# Shaping a nanobody against the antitoxin HigA-1

The target, bacterial antitoxin HigA-1: MRKTKRRPVSVGEMLKVEFLEPMGITSKALAEAMGVHRNTVSNLINGGVLTAPVAIKLAAALGNTPEFWLNIQHAVDLWDTRNRYQEEAKFVKPLFVSLEQSART

The starting nanobody: EVQLLESGGGEVQPGGSLRLSCAASGFTLSNYLMSWYRQAPGKQREWVSHISPDGSTLYAESVKGRFTISRDNAKNTLYLQMSSLRAEDTAVYYCARTGILGGEYEKVWGQGTLVTVKP

Predicted complex (target, then binder):
């Protein structure tokens, strides 16, 4: 099993705990720097999904990369998707049978 | 087991310099957000600096321009180069790993190293 035991950290949790709180920056101040409505930032903090356009603005405001934030969101999405659709994947037909997979069965 | 071991603390004169090291084991340091914190006697632990997996850095205003966070990925080691030290920089300095790339959220602390700036 390659799943984690718990859901990965959200973008909002990372943003709040590791950026806003240590720097003493409010959600309002971040939203102003990003040029977005304050609800955009508050929705992220509350566990909302990060999109690529928002990630570009977030990274620009904080001085890091959109990829840092989008990779966090990707881990959450993959974990959620695996938990929901794992049974459906059992019925997917592999296009190739590797020698390694054959030796394990 | 995940471990962080700080070193390089000591006594220094005002205006002096020190380099702190944090040797990491049990994980690849460059995959994580790595931080320095400090705690002066009788005060709450305060954030000093962090370096993100992409190499970007941020600093507390009180240390900006005087401290530099860096890492050596081949040695799996985090550094804090401190210069122009002042009496108010006297504290126990801790490195911390903050999870995550694709894993569970967890904050791991080192045991700390004491920096004393003589009056």

The target site combines helical residues, including Glu18, Phe19 and Phe68, with loops spanning Arg6 to Val9 and Gly63 to Thr65. Initially, the binder's CDR1 and CDR2 loops meet the phenylalanines, while CDR3 reaches Arg6, Val9 and Glu18.

All structures and changes in binding here are computed, not measured. Numbering is sequential along each chain, following no antibody scheme. Replaced residues are the binder's, and those they touch are the target's. Each variant is built on the best design so far, the parent sequence.

## 1. Positions 58 and 104

Q: Leu58 in CDR2 rests on Phe19 and Met23, and Glu104 in CDR3 forms a salt bridge with Arg6. What follows from isoleucine in place of Leu58 and serine in place of Glu104?

A: Predicted affinity is about the same, and the parent sequence stays. The Met23 contact and salt bridge disappear, suggesting neither is essential.

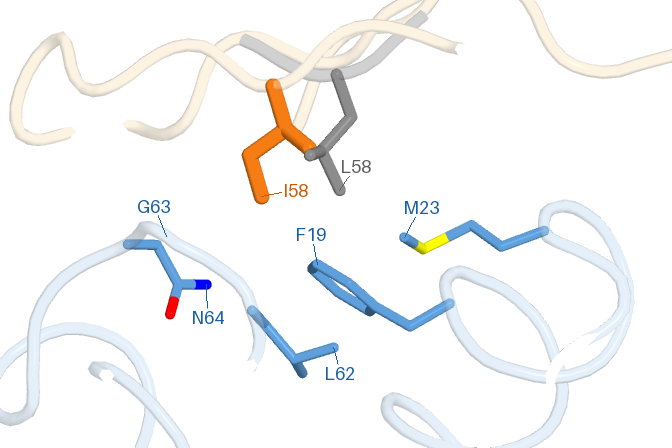
Isoleucine in place of Leu58 near Phe19 and Met23, with the old side chain gray, the new orange and target residues blue. The close-ups each come from a single predicted structure, whose polar contacts are dashed; only those that persist from model to model count as bonds in the text.

## 2. Position 100

Q: Ile100 in CDR3 only grazes Val9. What does glutamine in place of Ile100 do?

A: Predicted affinity increases, making this the parent sequence. Gln100 merely brushes Arg2 and Val9, but binder Gly103 gains a backbone hydrogen bond with Val9, so the benefit may lie in how the loop settles.

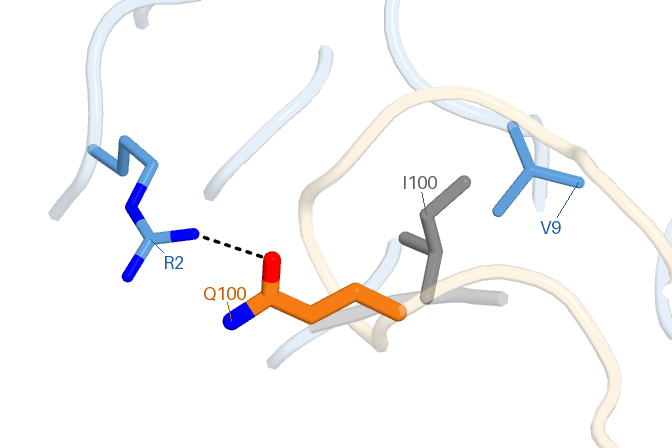
Glutamine in place of Ile100, near target Arg2 and Val9.

## 3. Positions 58 and 102

Q: Leu58 contacts Phe19 and Met23, while Gly102 in CDR3 skims Met1, Arg2, Pro8 and Ala75. What about isoleucine in place of Leu58 with serine in place of Gly102?

A: The variant ranks worse. Ile58 keeps both partners, but Ser102 finds no lasting one, and hydrogen bonds to the target backbone at Val9 and Thr65 vanish, possibly explaining the decline.

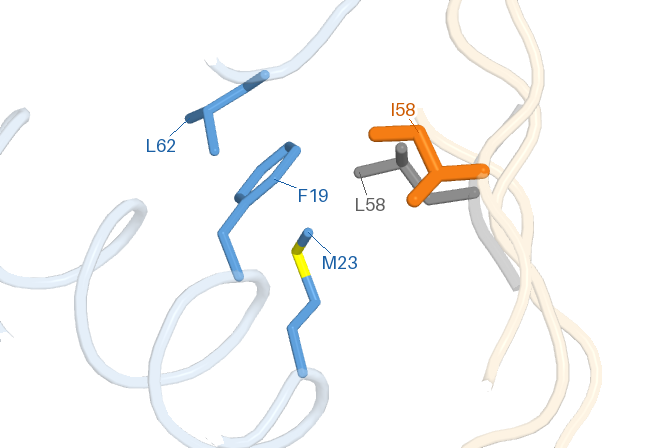
Isoleucine in place of Leu58, near target Phe19 and Met23.

## 4. Positions 52 and 54

Q: In CDR2, Ser52 touches Phe68 and Asp54 hydrogen-bonds to Thr65. How do phenylalanine in place of Ser52 and glutamate in place of Asp54 fare?

A: The modelled interaction gets stronger, and both replacements carry forward. Phe52 lies against Phe19, Asn64 and Phe68, while Glu54 still bonds to Thr65. The ring plausibly fills an aromatic patch, though the pair shares the credit.

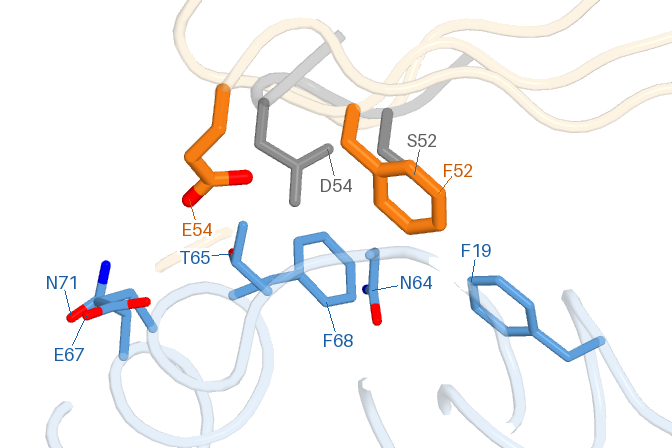
Phenylalanine in place of Ser52 and glutamate in place of Asp54, near target Phe19, Thr65 and Phe68.

## 5. Positions 58, 100 and 102

Q: Leu58 meets Phe19 and Met23, Gln100 grazes Val9, and Gly102 grazes Ala75. Suppose we put isoleucine in place of both Leu58 and Gln100, and serine in place of Gly102?

A: Predicted affinity decreases sharply. Ile58 loses Met23, and Ser102 only brushes Arg2. Ile100 reaches Phe68 and Ile72, perhaps displacing binder Leu101, which leaves Phe68.

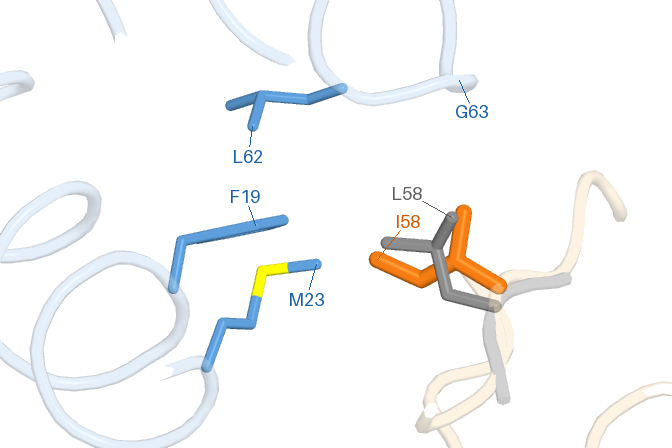
Isoleucine in place of Leu58, near target Phe19 and Met23.

## 6. Positions 50 and 52

Q: His50 in CDR2 touches Phe19 and bonds to Glu18's backbone; Phe52 covers Phe19, Asn64 and Phe68. What comes of threonine in place of His50 and valine in place of Phe52?

A: The pair is predicted to diminish binding. Thr50 has no stable partner and Val52 retains only Phe68, so these shorter side chains probably leave Phe19 poorly covered.

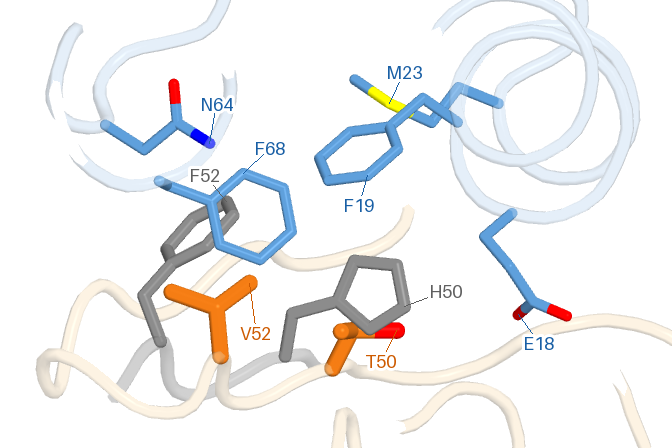
Threonine in place of His50 and valine in place of Phe52, near target Glu18, Phe19 and Phe68.

## 7. Positions 33 and 104

Q: Leu33 in CDR1 spans Glu18, Phe19 and Phe68, and Glu104 contacts Thr4 and Arg6. What happens with valine in place of Leu33 and glutamine in place of Glu104?

A: The modelled interaction gets much weaker. Gln104 still hydrogen-bonds to Arg6, but Val33 reaches only Phe68, and binder His50 also loses Phe19. Reduced hydrophobic packing is a likely contributor.

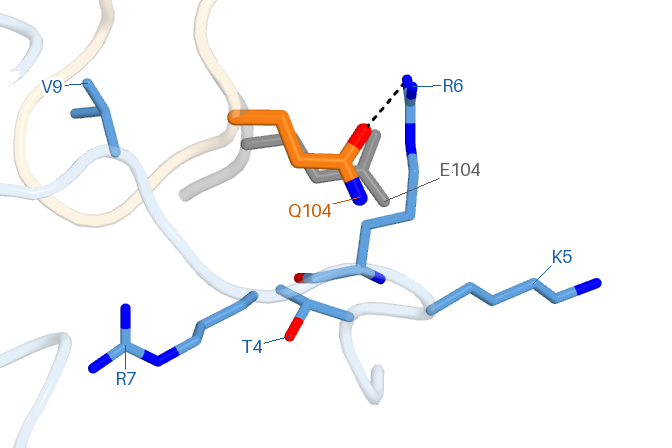
Glutamine in place of Glu104, near target Thr4 and Arg6.

## 8. Positions 52 and 58

Q: Phe52 touches Phe19, Asn64 and Phe68; Leu58 touches Phe19 and Met23. How about histidine in place of Phe52 and methionine in place of Leu58?

A: The ranking is essentially unchanged, so neither is kept. Both retain their partners, with His52 adding a hydrogen bond to Asn64 and Met58 reaching Leu62. Losses elsewhere may offset these gains.

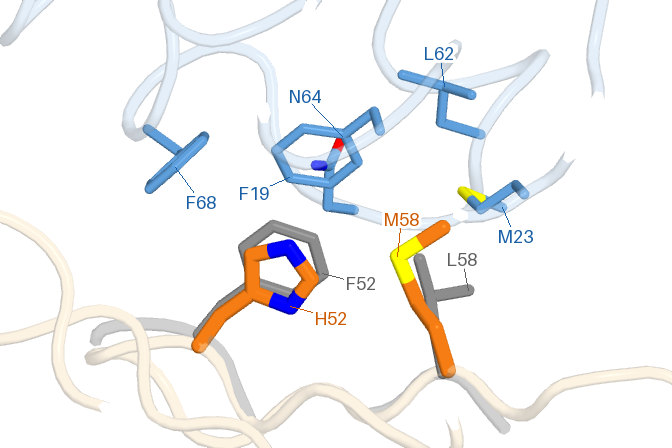
Histidine in place of Phe52 and methionine in place of Leu58, near target Phe19, Leu62 and Asn64.

## 9. Positions 52, 105 and 107

Q: Phe52 sits on the aromatic patch. In CDR3, Tyr105 contacts Val9, Val17 and Glu18, and Lys107 pairs with Glu18's charge. What of tyrosine in place of Phe52, threonine in place of Tyr105 and glutamine in place of Lys107?

A: This ranks far worse. Tyr52 preserves the ring's contacts, but Thr105 bonds to Arg6 instead, and Gln107 offers Glu18 only a neutral hydrogen bond. The CDR3 losses probably dominate.

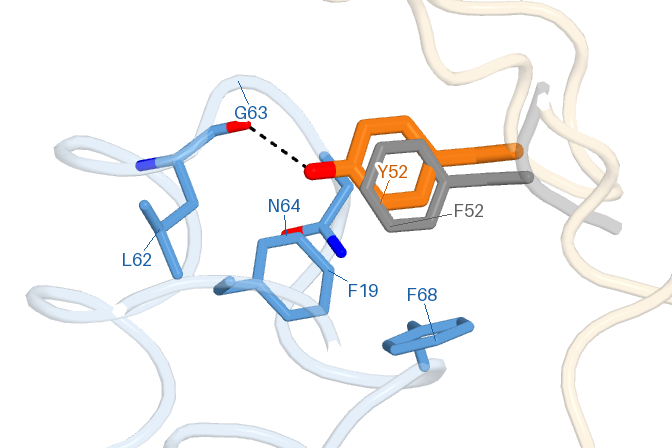
Tyrosine in place of Phe52, near target Phe19, Leu62 and Phe68.

## 10. Positions 52 and 54

Q: Phe52 bridges Phe19 and Phe68, and Glu54 bonds to Thr65. Where do glutamine in place of Phe52 and leucine in place of Glu54 lead?

A: Predicted affinity decreases. Gln52 bonds to Asn64 but loses Phe68, and Leu54, whose side chain cannot hydrogen-bond, scarcely reaches Thr65. Either loss could matter.

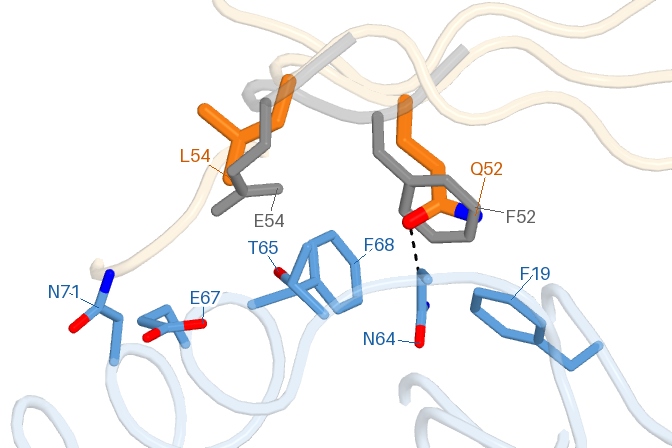
Glutamine in place of Phe52 and leucine in place of Glu54, near target Asn64, Thr65 and Phe68.

## 11. Position 102

Q: Gly102 lightly touches Ala75. What does serine in place of Gly102 do alone?

A: The modelled interaction gets weaker. Ser102 finds no regular partner, while binder Leu101 leaves Phe68 and binder Glu104 leaves Thr4. This loop arrangement may depend on glycine's flexibility.

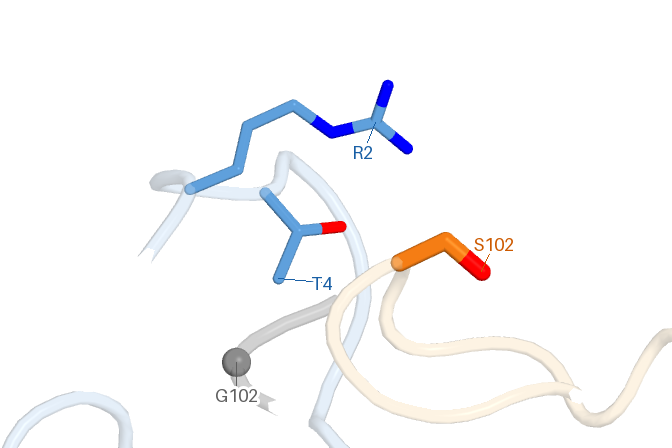
Serine in place of Gly102, near target Arg2 and Thr4, with the old binder overlaid on the new pose.

## 12. Positions 54, 58 and 100

Q: Glu54 bonds to Thr65, Leu58 meets Phe19 and Met23, and Gln100 skims Val9. What results from valine in place of all three?

A: Predicted affinity decreases greatly. Val54 touches Thr65 without bonding, Val58 loses Phe19, and Val100 contacts Val9, Met14 and Ile72 as binder Leu101 leaves Phe68. The new packing apparently cannot repay the losses.

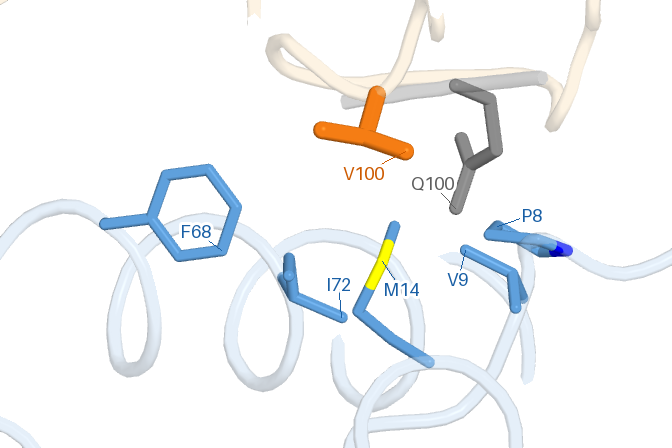
Valine in place of Gln100, near target Val9, Met14 and Ile72.

## 13. Position 100

Q: Gln100 makes only glancing contact with Val9. What if we put isoleucine in place of Gln100, with nothing else changed?

A: The reversal ranks worse. Ile100 brushes Met14 and Ile72, and binder Leu101 again loses Phe68, supporting an indirect role for glutamine in positioning the loop.

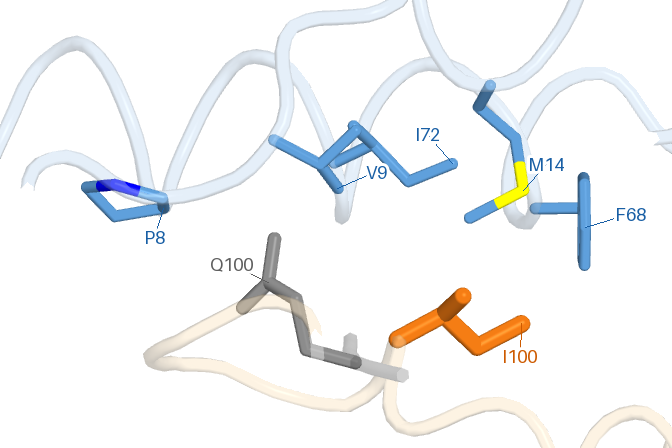
Isoleucine in place of Gln100, near target Met14 and Ile72.

## 14. Positions 101, 102 and 105

Q: Leu101 rests on Phe68 and Ile72, Gly102 grazes Ala75, and Tyr105 hydrogen-bonds to Glu18. How does valine in place of both Leu101 and Gly102 fare, with phenylalanine in place of Tyr105?

A: The combination is predicted to diminish binding markedly. Val101 moves to Arg6, Val102 bonds to Arg7's backbone, and Phe105 keeps its packing but lacks the hydroxyl for Glu18. Losing the leucine's hydrophobic contacts may contribute.

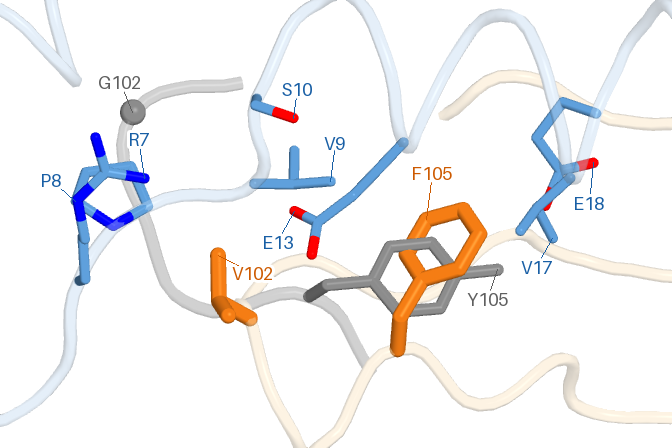
Phenylalanine in place of Tyr105 and valine in place of Gly102, near target Arg7 and Glu18.

## 15. Positions 52, 54 and 100

Q: Phe52 covers the aromatic patch, Glu54 bonds to Thr65, and Gln100 brushes Val9. What about serine in place of Phe52, aspartate in place of Glu54 and valine in place of Gln100?

A: The variant ranks worse. Asp54 bonds to Thr65 and Val100 meets Met14 and Ile72, but Ser52 reaches only Phe68, consistent with a ring being useful there.

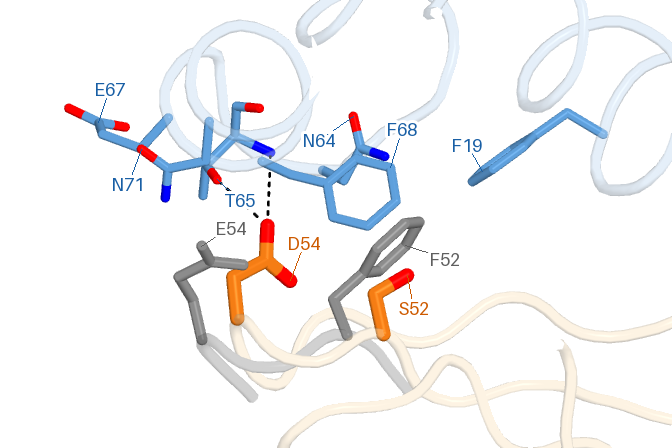
Serine in place of Phe52 and aspartate in place of Glu54, near target Phe19, Thr65 and Phe68.

## 16. Positions 100, 104 and 105

Q: Gln100 grazes Val9, Glu104 contacts Thr4 and Arg6, and Tyr105 meets Val9, Val17 and Glu18. What follows from tyrosine in place of Gln100, glutamine in place of Glu104 and leucine in place of Tyr105?

A: Predicted affinity holds roughly steady, and the parent sequence stays. Tyr100 lies against Met14, Phe68 and Ile72, Gln104 touches Arg6, and Leu105 covers Val9, Met14, Val17 and Glu18. Added packing may compensate for lost hydrogen bonds.

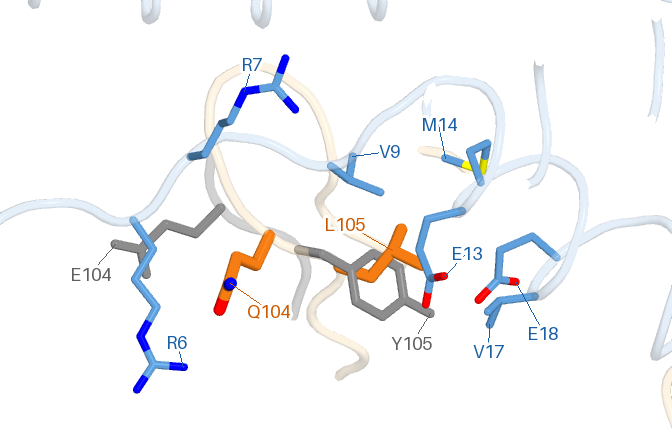
Leucine in place of Tyr105 and glutamine in place of Glu104, near target Arg6, Val9 and Glu18.

## 17. Positions 54, 98 and 102

Q: Glu54 bonds to Thr65, Thr98 in CDR3 touches Met14 and bonds to Glu18, and Gly102 skims Ala75. What happens with aspartate in place of Glu54 and serine in place of both Thr98 and Gly102?

A: Predicted affinity increases greatly, giving a new parent sequence. The binder shifts: Asp54 hardly reaches Thr65 and Ser98 keeps only Met14, but Ser102 hydrogen-bonds to Glu13 and pairs backbones with Arg7. Since that serine ranks worse alone, one or both companions probably enable this pose.

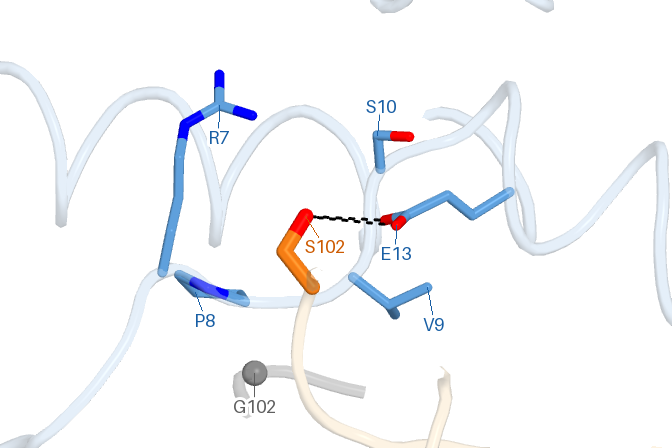
Serine in place of Gly102, near target Arg7 and Glu13, with the old binder overlaid on the new pose.

## 18. Position 102

Q: Ser102 now bonds to Arg7 and Glu13. What does glycine in place of Ser102 do?

A: The modelled interaction gets far weaker. The pose shifts, and Gly102 merely brushes Thr4, Pro8 and Ala75. This isolates the serine's importance in this background, where its hydrogen bonds likely anchor the loop.

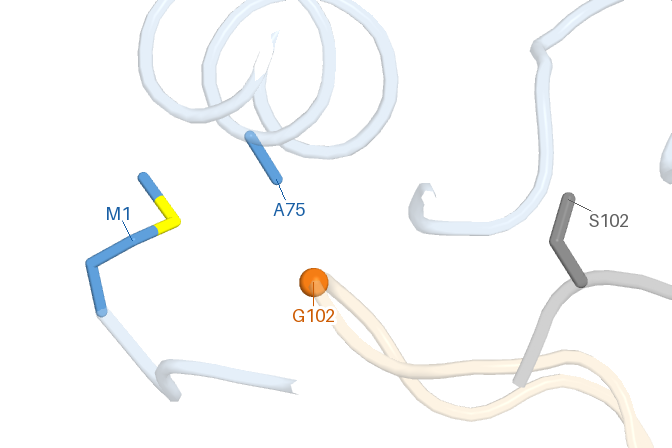
Glycine in place of Ser102, near target Met1 and Ala75, with the old binder overlaid on the new pose.

## What HigA-1 wants from a binder

The best design overall is variant 17: EVQLLESGGGEVQPGGSLRLSCAASGFTLSNYLMSWYRQAPGKQREWVSHIFPDGSTLYAESVKGRFTISRDNAKNTLYLQMSSLRAEDTAVYYCARSGQLSGEYEKVWGQGTLVTVKP

It carries Phe52, Ser98, Gln100 and Ser102, with position 54 back at aspartate. It ranks far better than the start, and its interface is confidently predicted.

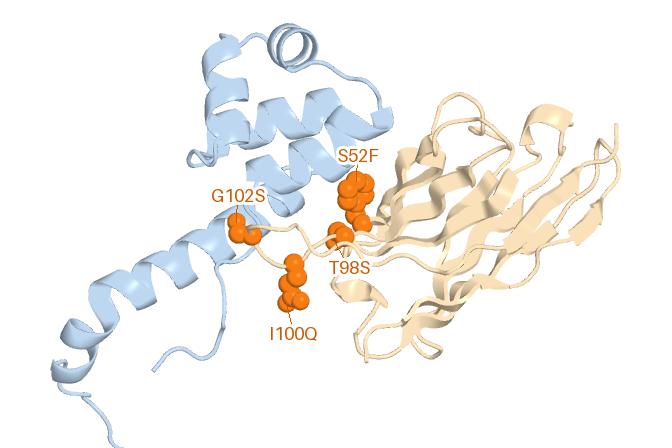
The final complex, with the target pale blue, the binder pale orange and side chains that differ from the start as orange spheres.

The predictions favor covering target Phe19 and Phe68 with binder Leu33, His50 and a ring at position 52. Around target Val9, Val17 and Glu18, they favor a bulky side chain at binder position 105 and a positive charge at 107. These preferences are inferred from combined replacements.

Single replacements support glutamine over isoleucine at binder position 100. They also support serine at 102, bonding to target Arg7 and Glu13, but only in the background containing Asp54 and Ser98.

The predictions discourage shrinking the binder residues over the aromatic patch, putting isoleucine or valine at 100, and giving up both the packing at 105 and the salt bridge at 107.